# Designing a nanobody against a heavy metal sensor kinase

The target is a bacterial heavy metal sensor signal transduction histidine kinase, possibly just one domain of it.

Target sequence: MKELPIIWQRLVDSQGRTCNRCSTTYESLQEAVAKLEEALRPLDIEIKFETREIDRESFKADPSQSNRVWIADKPIEDWLGASIASSPCCSVCGDSECRTLELGSDVFEVIPPNLVIRAVLVAASQLIGSGRESSNSKPKSCSD

Starting nanobody, numbered sequentially along the chain: EVQLVESGGGLVQAGGSLRLSCVASGITIANNLLAWYRQPPGNERDWVATILLDNTFYADSVKGRFTVSRDNAKNTLYLQMNSLEPEDTATYYCWDLEYGIWGQGTLVTVSS

This is the structural model for those sequences.
């Protein structure tokens, strides 16, 4: 069983709240992870989804650390060939600019589920390639 | 509009072959995970085969007999089924992970 970690990090205030942009991205991640787990199970790949929090002090020091996603220890933008920018954000974040994802001419304040899936698929294909040199693929049971 | 449309099912004698096609529209299949599933009459849907980029994966029950492939220029996924057995009788569905879309299915009946 090969593990594929996904880590999502966001600003959380003292009351446990996060901004709307982050909450909606979380919904996207939950949807994507559910589909990915079902699809990747026959391939012997297990998704390990974790969340992390940063506080307001850390956010002020680097706002781009909020709503950040890593897949297999690399930022999601690297898997997509995208870049990171910013746009003005809501009151939970204060008077700041928050992370956006730019892909071609499109700007995403919320990462949609299909982009999460696309990034994970690229990462999964590399994970399969790196592990194939000495071991043959094992048969996969459909009963799982 | 994103659509997957299967074709190529039919009645075939045991030992025979069929090739199923799944034509995608509204999406590009090149960097997607695409899969074939099948649902035997009165049973749950079972995984058959998956293609992810240049990697292919098969259920034990079909390994060596079925081959999944795709033609990116035609935006089409294929399932070549050889040495068919009566237990291969099912409705075959293609599935796209990125958008979570199922085709309508194509019935394959293998008679003894």
């Amino acid at each position: 069983m090969k593990e594929l970690p996904i880590i999502w990090q966001r600003l959380v205030d003292s009351q446990g709240r996060t901004c709307n942009r982050c909450s909606t991205t979380y919904e996207s991640l939950q949807e994507a992870v559910a589909k990915l787990e079902e699809a990747l199970r026959p391939l012997d790949i297990e998704i390990k989804f974790e969340t992390r929090e940063i506080d307001r002090e850390s956010f002020k020091a680097d706002p781009s650390q909020s709503n950040r996603v890593w897949i297999a220890d690399k930022p999601i933008e690297d898997w997509l060939g995208a870049s990171i920018a910013s746009s003005p954000c809501c009151s939970v974040c204060g008077d700041s600019e928050c992370r956006t994802l730019e892909l071609g001419s499109d700007v995403f304040e919320v990462i949609p589920p299909n982009l999460v899936i696309r990034a994970v698929l690229v990462a999964a294909s590399q994970l399969i390639g790196s592990g194939r040199e000495s071991s043959n693929s094992k048969p996969k049971s459909c009963s799982d | 509009e994103v659509q997957l449309v299967e074709s190529g099912g039919g009645l075939v004698q045991a030992g025979g072959s069929l090739r199923l096609s799944c034509v995608a529209s509204g999406i590009t299949i090149a960097n997607n995970l695409l899969a074939w599933y099948r649902q035997p009459p009165g049973n749950e849907r079972d995984w058959v085969a998956t293609i992810l980029l240049d990697n292919t994966f098969y259920a034990d029950s079909v390994k060596g007999r079925f081959t999944v492939s795709r033609d990116n220029a035609k935006n089409t996924l294929y399932l070549q089924m050889n040495s068919l057995e009566p237990e291969d009788t099912a409705t075959y569905y293609c599935w796209d992970l990125e958008y979570g879309i199922w085709g309508q299915g194509t019935l394959v009946t293998v008679s003894s």

All structures and binding effects described here are predicted by computer, and none has been measured in a laboratory.

## F57A/L97Y

The first candidate changes two hydrophobic residues of the nanobody. Phe57, in the CDR2 loop, rests against the target's Leu43 and Ile128, while Leu97, in CDR3, sits among the target's Lys35, Ala39, Ile117 and Leu121.

Computed binding goes down sharply, and the starting sequence remains the working design. No reliable bound structure emerges. Alanine may leave a gap where the ring was, or tyrosine may be too bulky for the space between the target's helices.

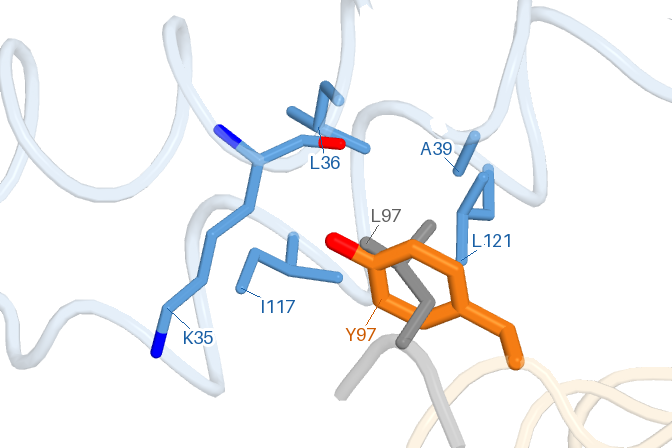
L97Y beside target Lys35, Ala39, Ile117 and Leu121, with the old side chain in gray, the new one in orange and target residues in blue. Here and below, any dashes link polar atoms that lie close in one sampled model; only those that persist from model to model count as bonds in the text.

## L52S/G100Y

Leu52 in CDR2 leans on the target's Leu121, whereas Gly100 in CDR3 has no lasting contact with the target.

This pair is expected to reduce affinity greatly and is dropped. The nanobody cannot be placed with confidence. Small, polar serine would plausibly cover target Leu121 poorly, though putting tyrosine in place of a flexible glycine could also disturb CDR3.

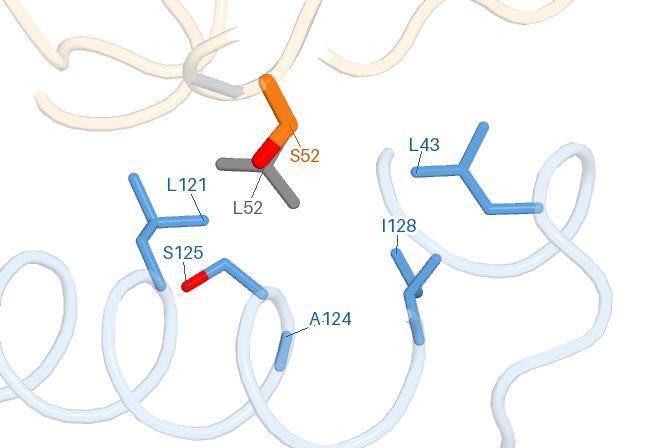
L52S, laid onto the earlier design's pose, near target Leu121, Ala124 and Ser125.

## L33T/T50F

In CDR1, Leu33 touches the target's Ala39 and Leu121. In CDR2, Thr50 meets the target's Leu43.

The candidate is a much poorer predicted binder, with no dependable binding arrangement, and is set aside. Threonine offers less hydrophobic surface than leucine, and phenylalanine needs much more room than threonine, so either could spoil the fit.

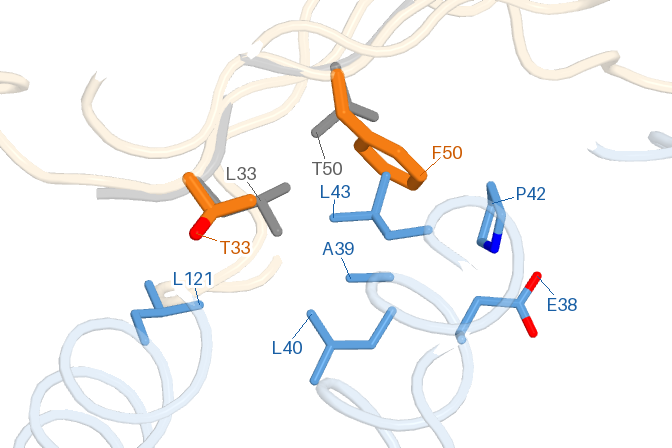
L33T/T50F, superimposed on the earlier design's pose, with target Ala39, Leu43 and Leu121.

## G100D

A single replacement puts aspartate at CDR3 position 100, where glycine makes no steady contact with the target.

The nanobody is predicted to bind more tightly, and G100D enters the working design. Asp100 lies against the target's Lys35 and forms a salt bridge with it, while binder Leu52 picks up a contact with target Ala124. The likeliest source of the gain is the pairing of a negative carboxylate with a positive lysine, added at a position that had no contact to lose.

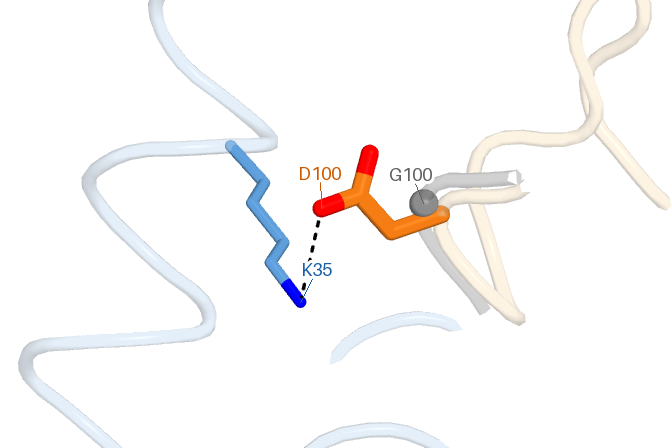
G100D and the target's Lys35.

## T50A/N55L

Both replacements fall in CDR2. Thr50 touches the target's Leu43, and in the working design Asn55 rests on target Ile128 and hydrogen-bonds to target Arg132.

The candidate ranks far lower, so neither is kept. Ala50 only grazes Leu43, and Leu55 stays on Ile128 but has no side-chain group that can hydrogen-bond to Arg132. Thinner packing, the lost arginine contact or both could account for the drop.

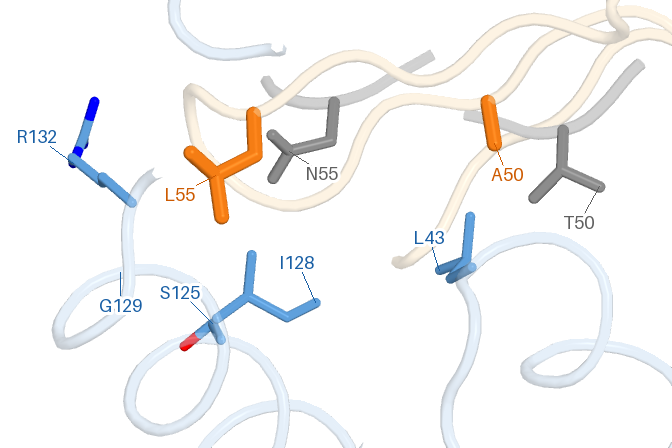
T50A/N55L with target Leu43, Ile128 and Arg132.

## F57W/D100N

Here the binder's Phe57, which contacts target Leu43 and Ile128, receives a larger ring system. Asp100, the partner of target Lys35, becomes its neutral counterpart.

Computed binding goes down, and the working design stands. Trp57 reaches the same residues as phenylalanine. Asn100 still touches Lys35 but forms no salt bridge, and binder Leu52 loses target Ala124. The missing charge is a reasonable explanation, although tryptophan may carry its own cost.

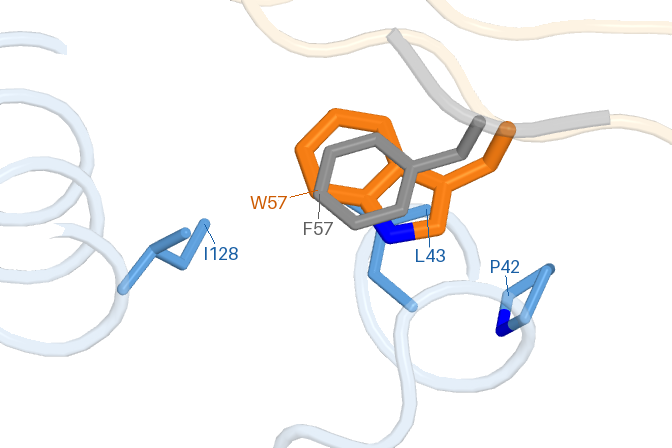
F57W next to target Pro42, Leu43 and Ile128.

## W95I/E98K

Within CDR3, Trp95 lies on the target's Ala39. Glu98 touches target Asn114 and Arg118, making a salt bridge with the arginine.

This candidate is predicted to bind far more weakly and is discarded. With no trustworthy complex to inspect, the cause is conjecture: lysine could be repelled by Arg118, and isoleucine may be unable to replace the broad face of tryptophan.

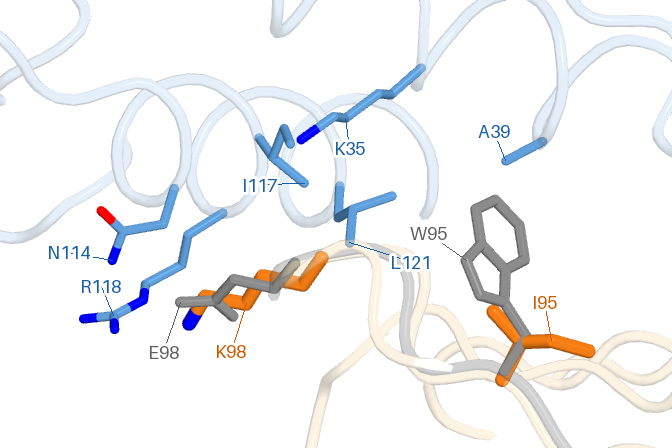
W95I/E98K, laid onto the earlier design's pose, with target Ala39, Asn114 and Arg118.

## N55V/E98D

Valine replaces the binder's Asn55, which contacts target Ile128 and Arg132. Glu98, beside target Asn114 and Arg118, keeps its charge but shortens by one carbon.

A large loss of affinity is expected, and the pair is left behind. The nanobody shifts, with Val55 just brushing target Ser125 and Asp98 making only glancing contacts. Framework Trp47 gains target Leu43, but binder Leu52 and Leu53 lose contacts, and the salt bridge from Asp100 to target Lys35 breaks. The damage seems to spread well beyond the altered positions.

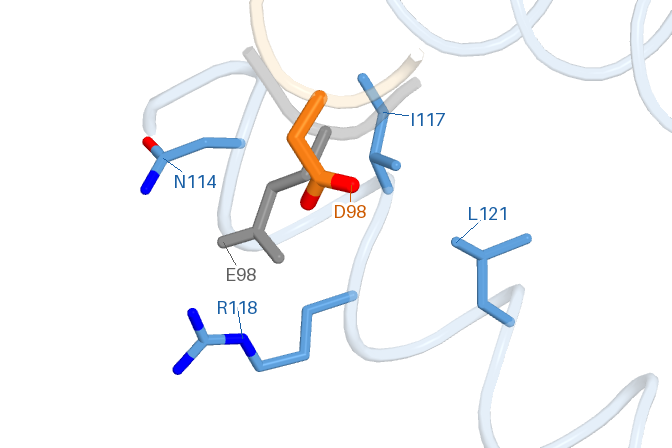
E98D among target Asn114, Ile117, Arg118 and Leu121.

## L97H/E98F

Neighbouring CDR3 residues change together: Leu97, nestled against target Lys35, Ala39, Ile117 and Leu121, and Glu98, paired with target Arg118.

The result ranks far below the working design and is not retained. No convincing bound position is found. Histidine's polar ring probably suits leucine's largely hydrophobic surroundings poorly, but the bulk of Phe98 could matter too.

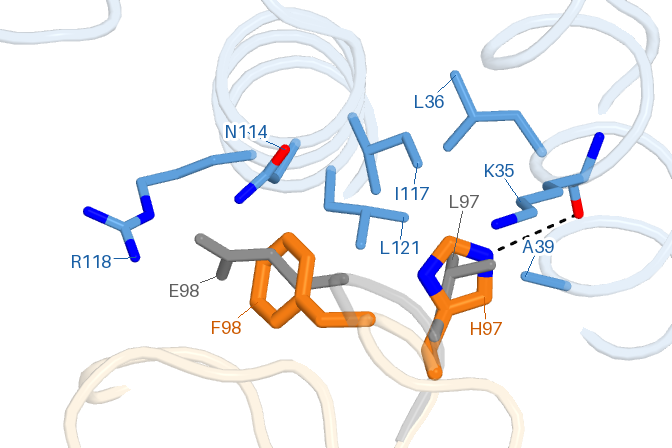
L97H/E98F with target Lys35, Ala39, Ile117, Arg118 and Leu121.

## N32D

Asn32 in CDR1 only skims the target's Leu121. Aspartate gives it a negative charge with almost the same shape.

Computed binding is essentially unchanged, and the working design keeps asparagine. Asp32 is just as marginal a contact, which may explain the indifference. Binder Leu52 slips away from target Ala124 and Ser125, and binder Glu98 sits less snugly on target Arg118, suggesting that these particular packing contacts count for little.

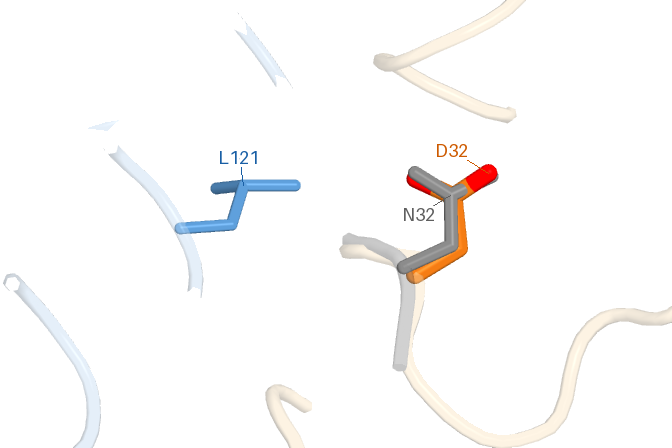
N32D near the target's Leu121.

## T50W/E98L

The binder's small Thr50, next to target Leu43, becomes tryptophan. Its Glu98, salt-bridged to target Arg118, becomes leucine.

Together they make a far poorer predicted binder, and both are dropped. Trp50 spreads over target Ala39, Leu40, Pro42 and Leu43, while Leu98 touches target Asn114 and Ile117 but leaves Arg118. The nanobody moves, and its Leu33 loses Ala39. Tryptophan may act as a wedge, collecting contacts for itself while displacing its neighbours.

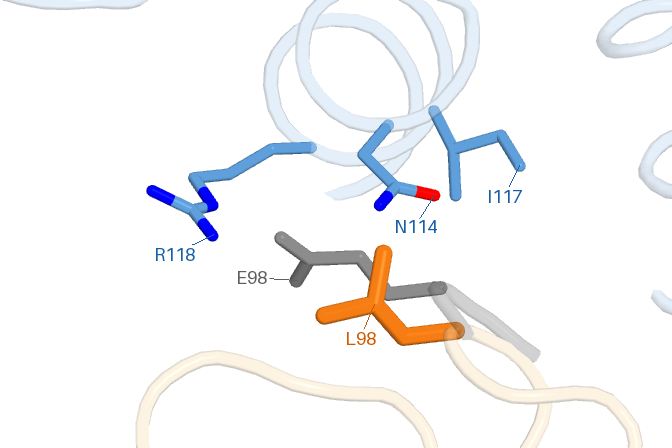
E98L beside target Asn114, Ile117 and Arg118.

## F57M/L97I

Both replacements preserve hydrophobic character. Binder Phe57 covers target Leu43 and Ile128, and binder Leu97 contacts target Lys35, Ala39, Ile117 and Leu121.

The candidate is predicted to bind more weakly and goes no further. Met57 and Ile97 keep all those partners, and Ile97 even adds target Leu36, so the contacts do not explain the decline. Side-chain shape may matter, since methionine lacks a flat ring and isoleucine branches closer to the backbone than leucine.

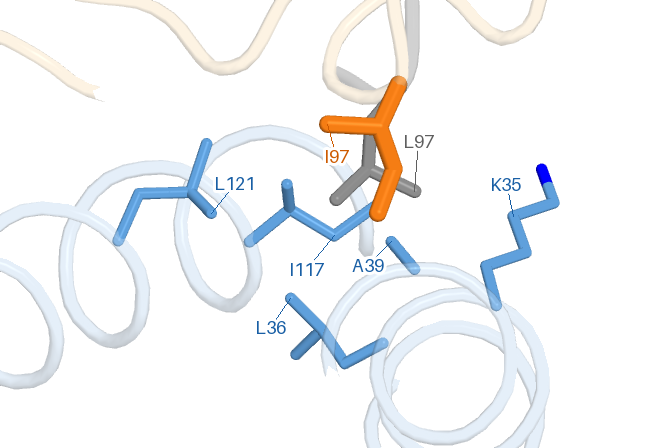
L97I surrounded by target Lys35, Leu36, Ala39, Ile117 and Leu121.

## L53Q/E98V

Leu53 in CDR2 sits against the target's Ser125. Glu98 in CDR3 touches target Asn114 and holds its salt bridge to target Arg118.

The pair is expected to enhance affinity, and both join G100D in the working design. Gln53 stays on Ser125, binder Leu52 loses its touch there, and Val98 rests against Arg118 without a salt bridge. That charge pair is therefore dispensable, at least in this combination. Glutamine may suit the polar serine better, and valine may fit along the arginine's hydrocarbon stem, but their contributions cannot be separated.

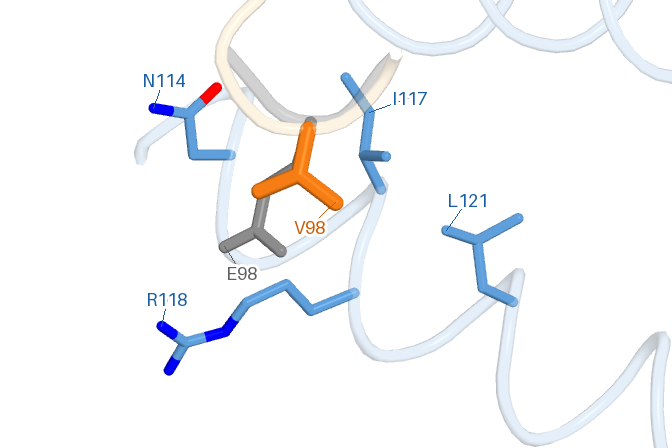
E98V with target Asn114, Ile117, Arg118 and Leu121.

## L33P/D100E

Proline replaces the binder's Leu33, which spans target Ala39 and Leu121. Asp100, paired with target Lys35, lengthens into glutamate.

Computed binding falls steeply, leaving the working design as it was. The modelled complex is too uncertain to interpret. Proline is a natural suspect because it restricts the backbone and removes leucine's reach, though glutamate could also misplace the charge.

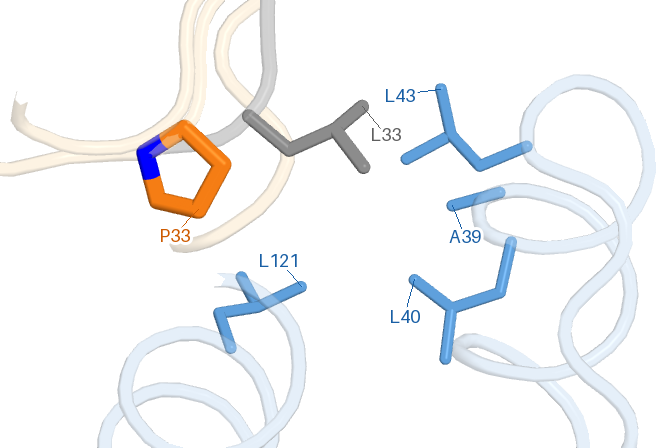
L33P near target Ala39, Leu40, Leu43 and Leu121.

## N55Y/Y99D

Asn55 in CDR2 touches target Ile128 and hydrogen-bonds to target Arg132. Tyr99 in CDR3 has no consistent partner on the target.

This candidate ranks higher, and both replacements are carried forward. Tyr55 extends across the target's Ile128, Gly129 and Arg132. Its broad ring may more than repay the lost hydrogen bond, and it keeps an arginine contact that leucine and valine lacked. Asp99 makes no steady contact either, but an indirect effect on charge or loop shape cannot be excluded.

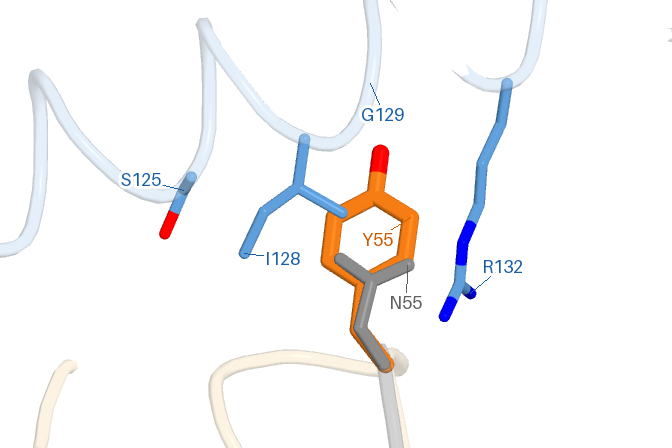
N55Y alongside target Ser125, Ile128, Gly129 and Arg132.

## L33Q/L97I

The binder's Leu33 and Leu97 share the target's Ala39 and Leu121, and Leu97 also reaches target Lys35 and Ile117.

Replacing them is expected to reduce affinity, so both leucines stay. Gln33 holds only Leu121, and Ile97 lets go of Lys35 and Ile117. The nanobody settles differently, gaining contacts through Trp47, Leu52 and Trp95 but pulling Tyr55 off target Ile128. Those gains apparently fail to offset looser packing in the hydrophobic centre.

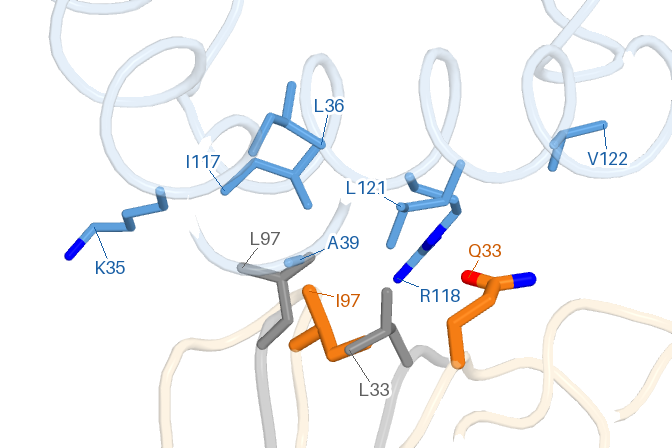
L33Q/L97I with target Lys35, Ala39, Ile117 and Leu121.

## The final design: L53Q/N55Y/E98V/Y99D/G100D

The best design overall is the working design reached with N55Y/Y99D. It is predicted to bind far more tightly than the starting nanobody, and its interface is modelled with confidence.

Final sequence: EVQLVESGGGLVQAGGSLRLSCVASGITIANNLLAWYRQPPGNERDWVATILQDYTFYADSVKGRFTVSRDNAKNTLYLQMNSLEPEDTATYYCWDLVDDIWGQGTLVTVSS

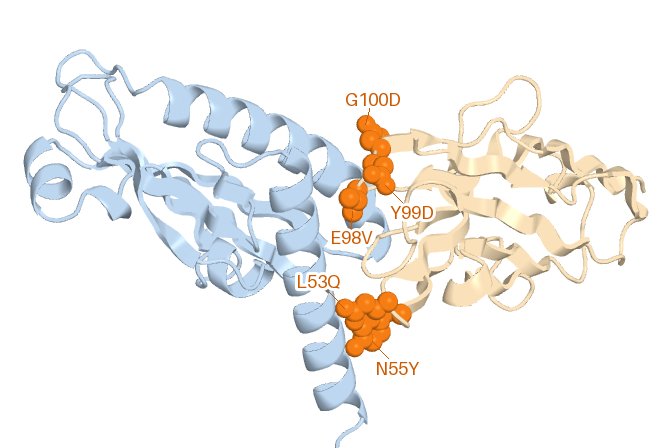
The whole final complex, with the target in pale blue, the binder in pale orange and side chains that differ from the start as orange spheres.

## What this target wants from a binder

The predictions favor a closely fitted hydrophobic centre on the target's helices. Binder Leu33 and Leu97 cover target Ala39 and Leu121, supported by binder Leu52 and Trp95. Nearby, the nanobody's Trp47 meets target Pro42, its compact Thr50 meets target Leu43, and its aromatic Phe57 spans target Leu43 and Ile128.

Around that centre, the clearest preference is for aspartate at binder position 100, facing target Lys35, the only gain traced to a single replacement. Paired replacements also support tyrosine at 55 against target Ile128, Gly129 and Arg132, polar glutamine at 53 beside target Ser125, and small, nonpolar valine at 98 on target Arg118.

The predictions disfavor candidates that shrink the central side chains, make them polar, introduce proline at 33 or crowd positions 50 and 97 with rings. Even conservative hydrophobic swaps there rank lower. These warnings all come from paired replacements, but together they favor preserving the centre and seeking new contacts at its rim.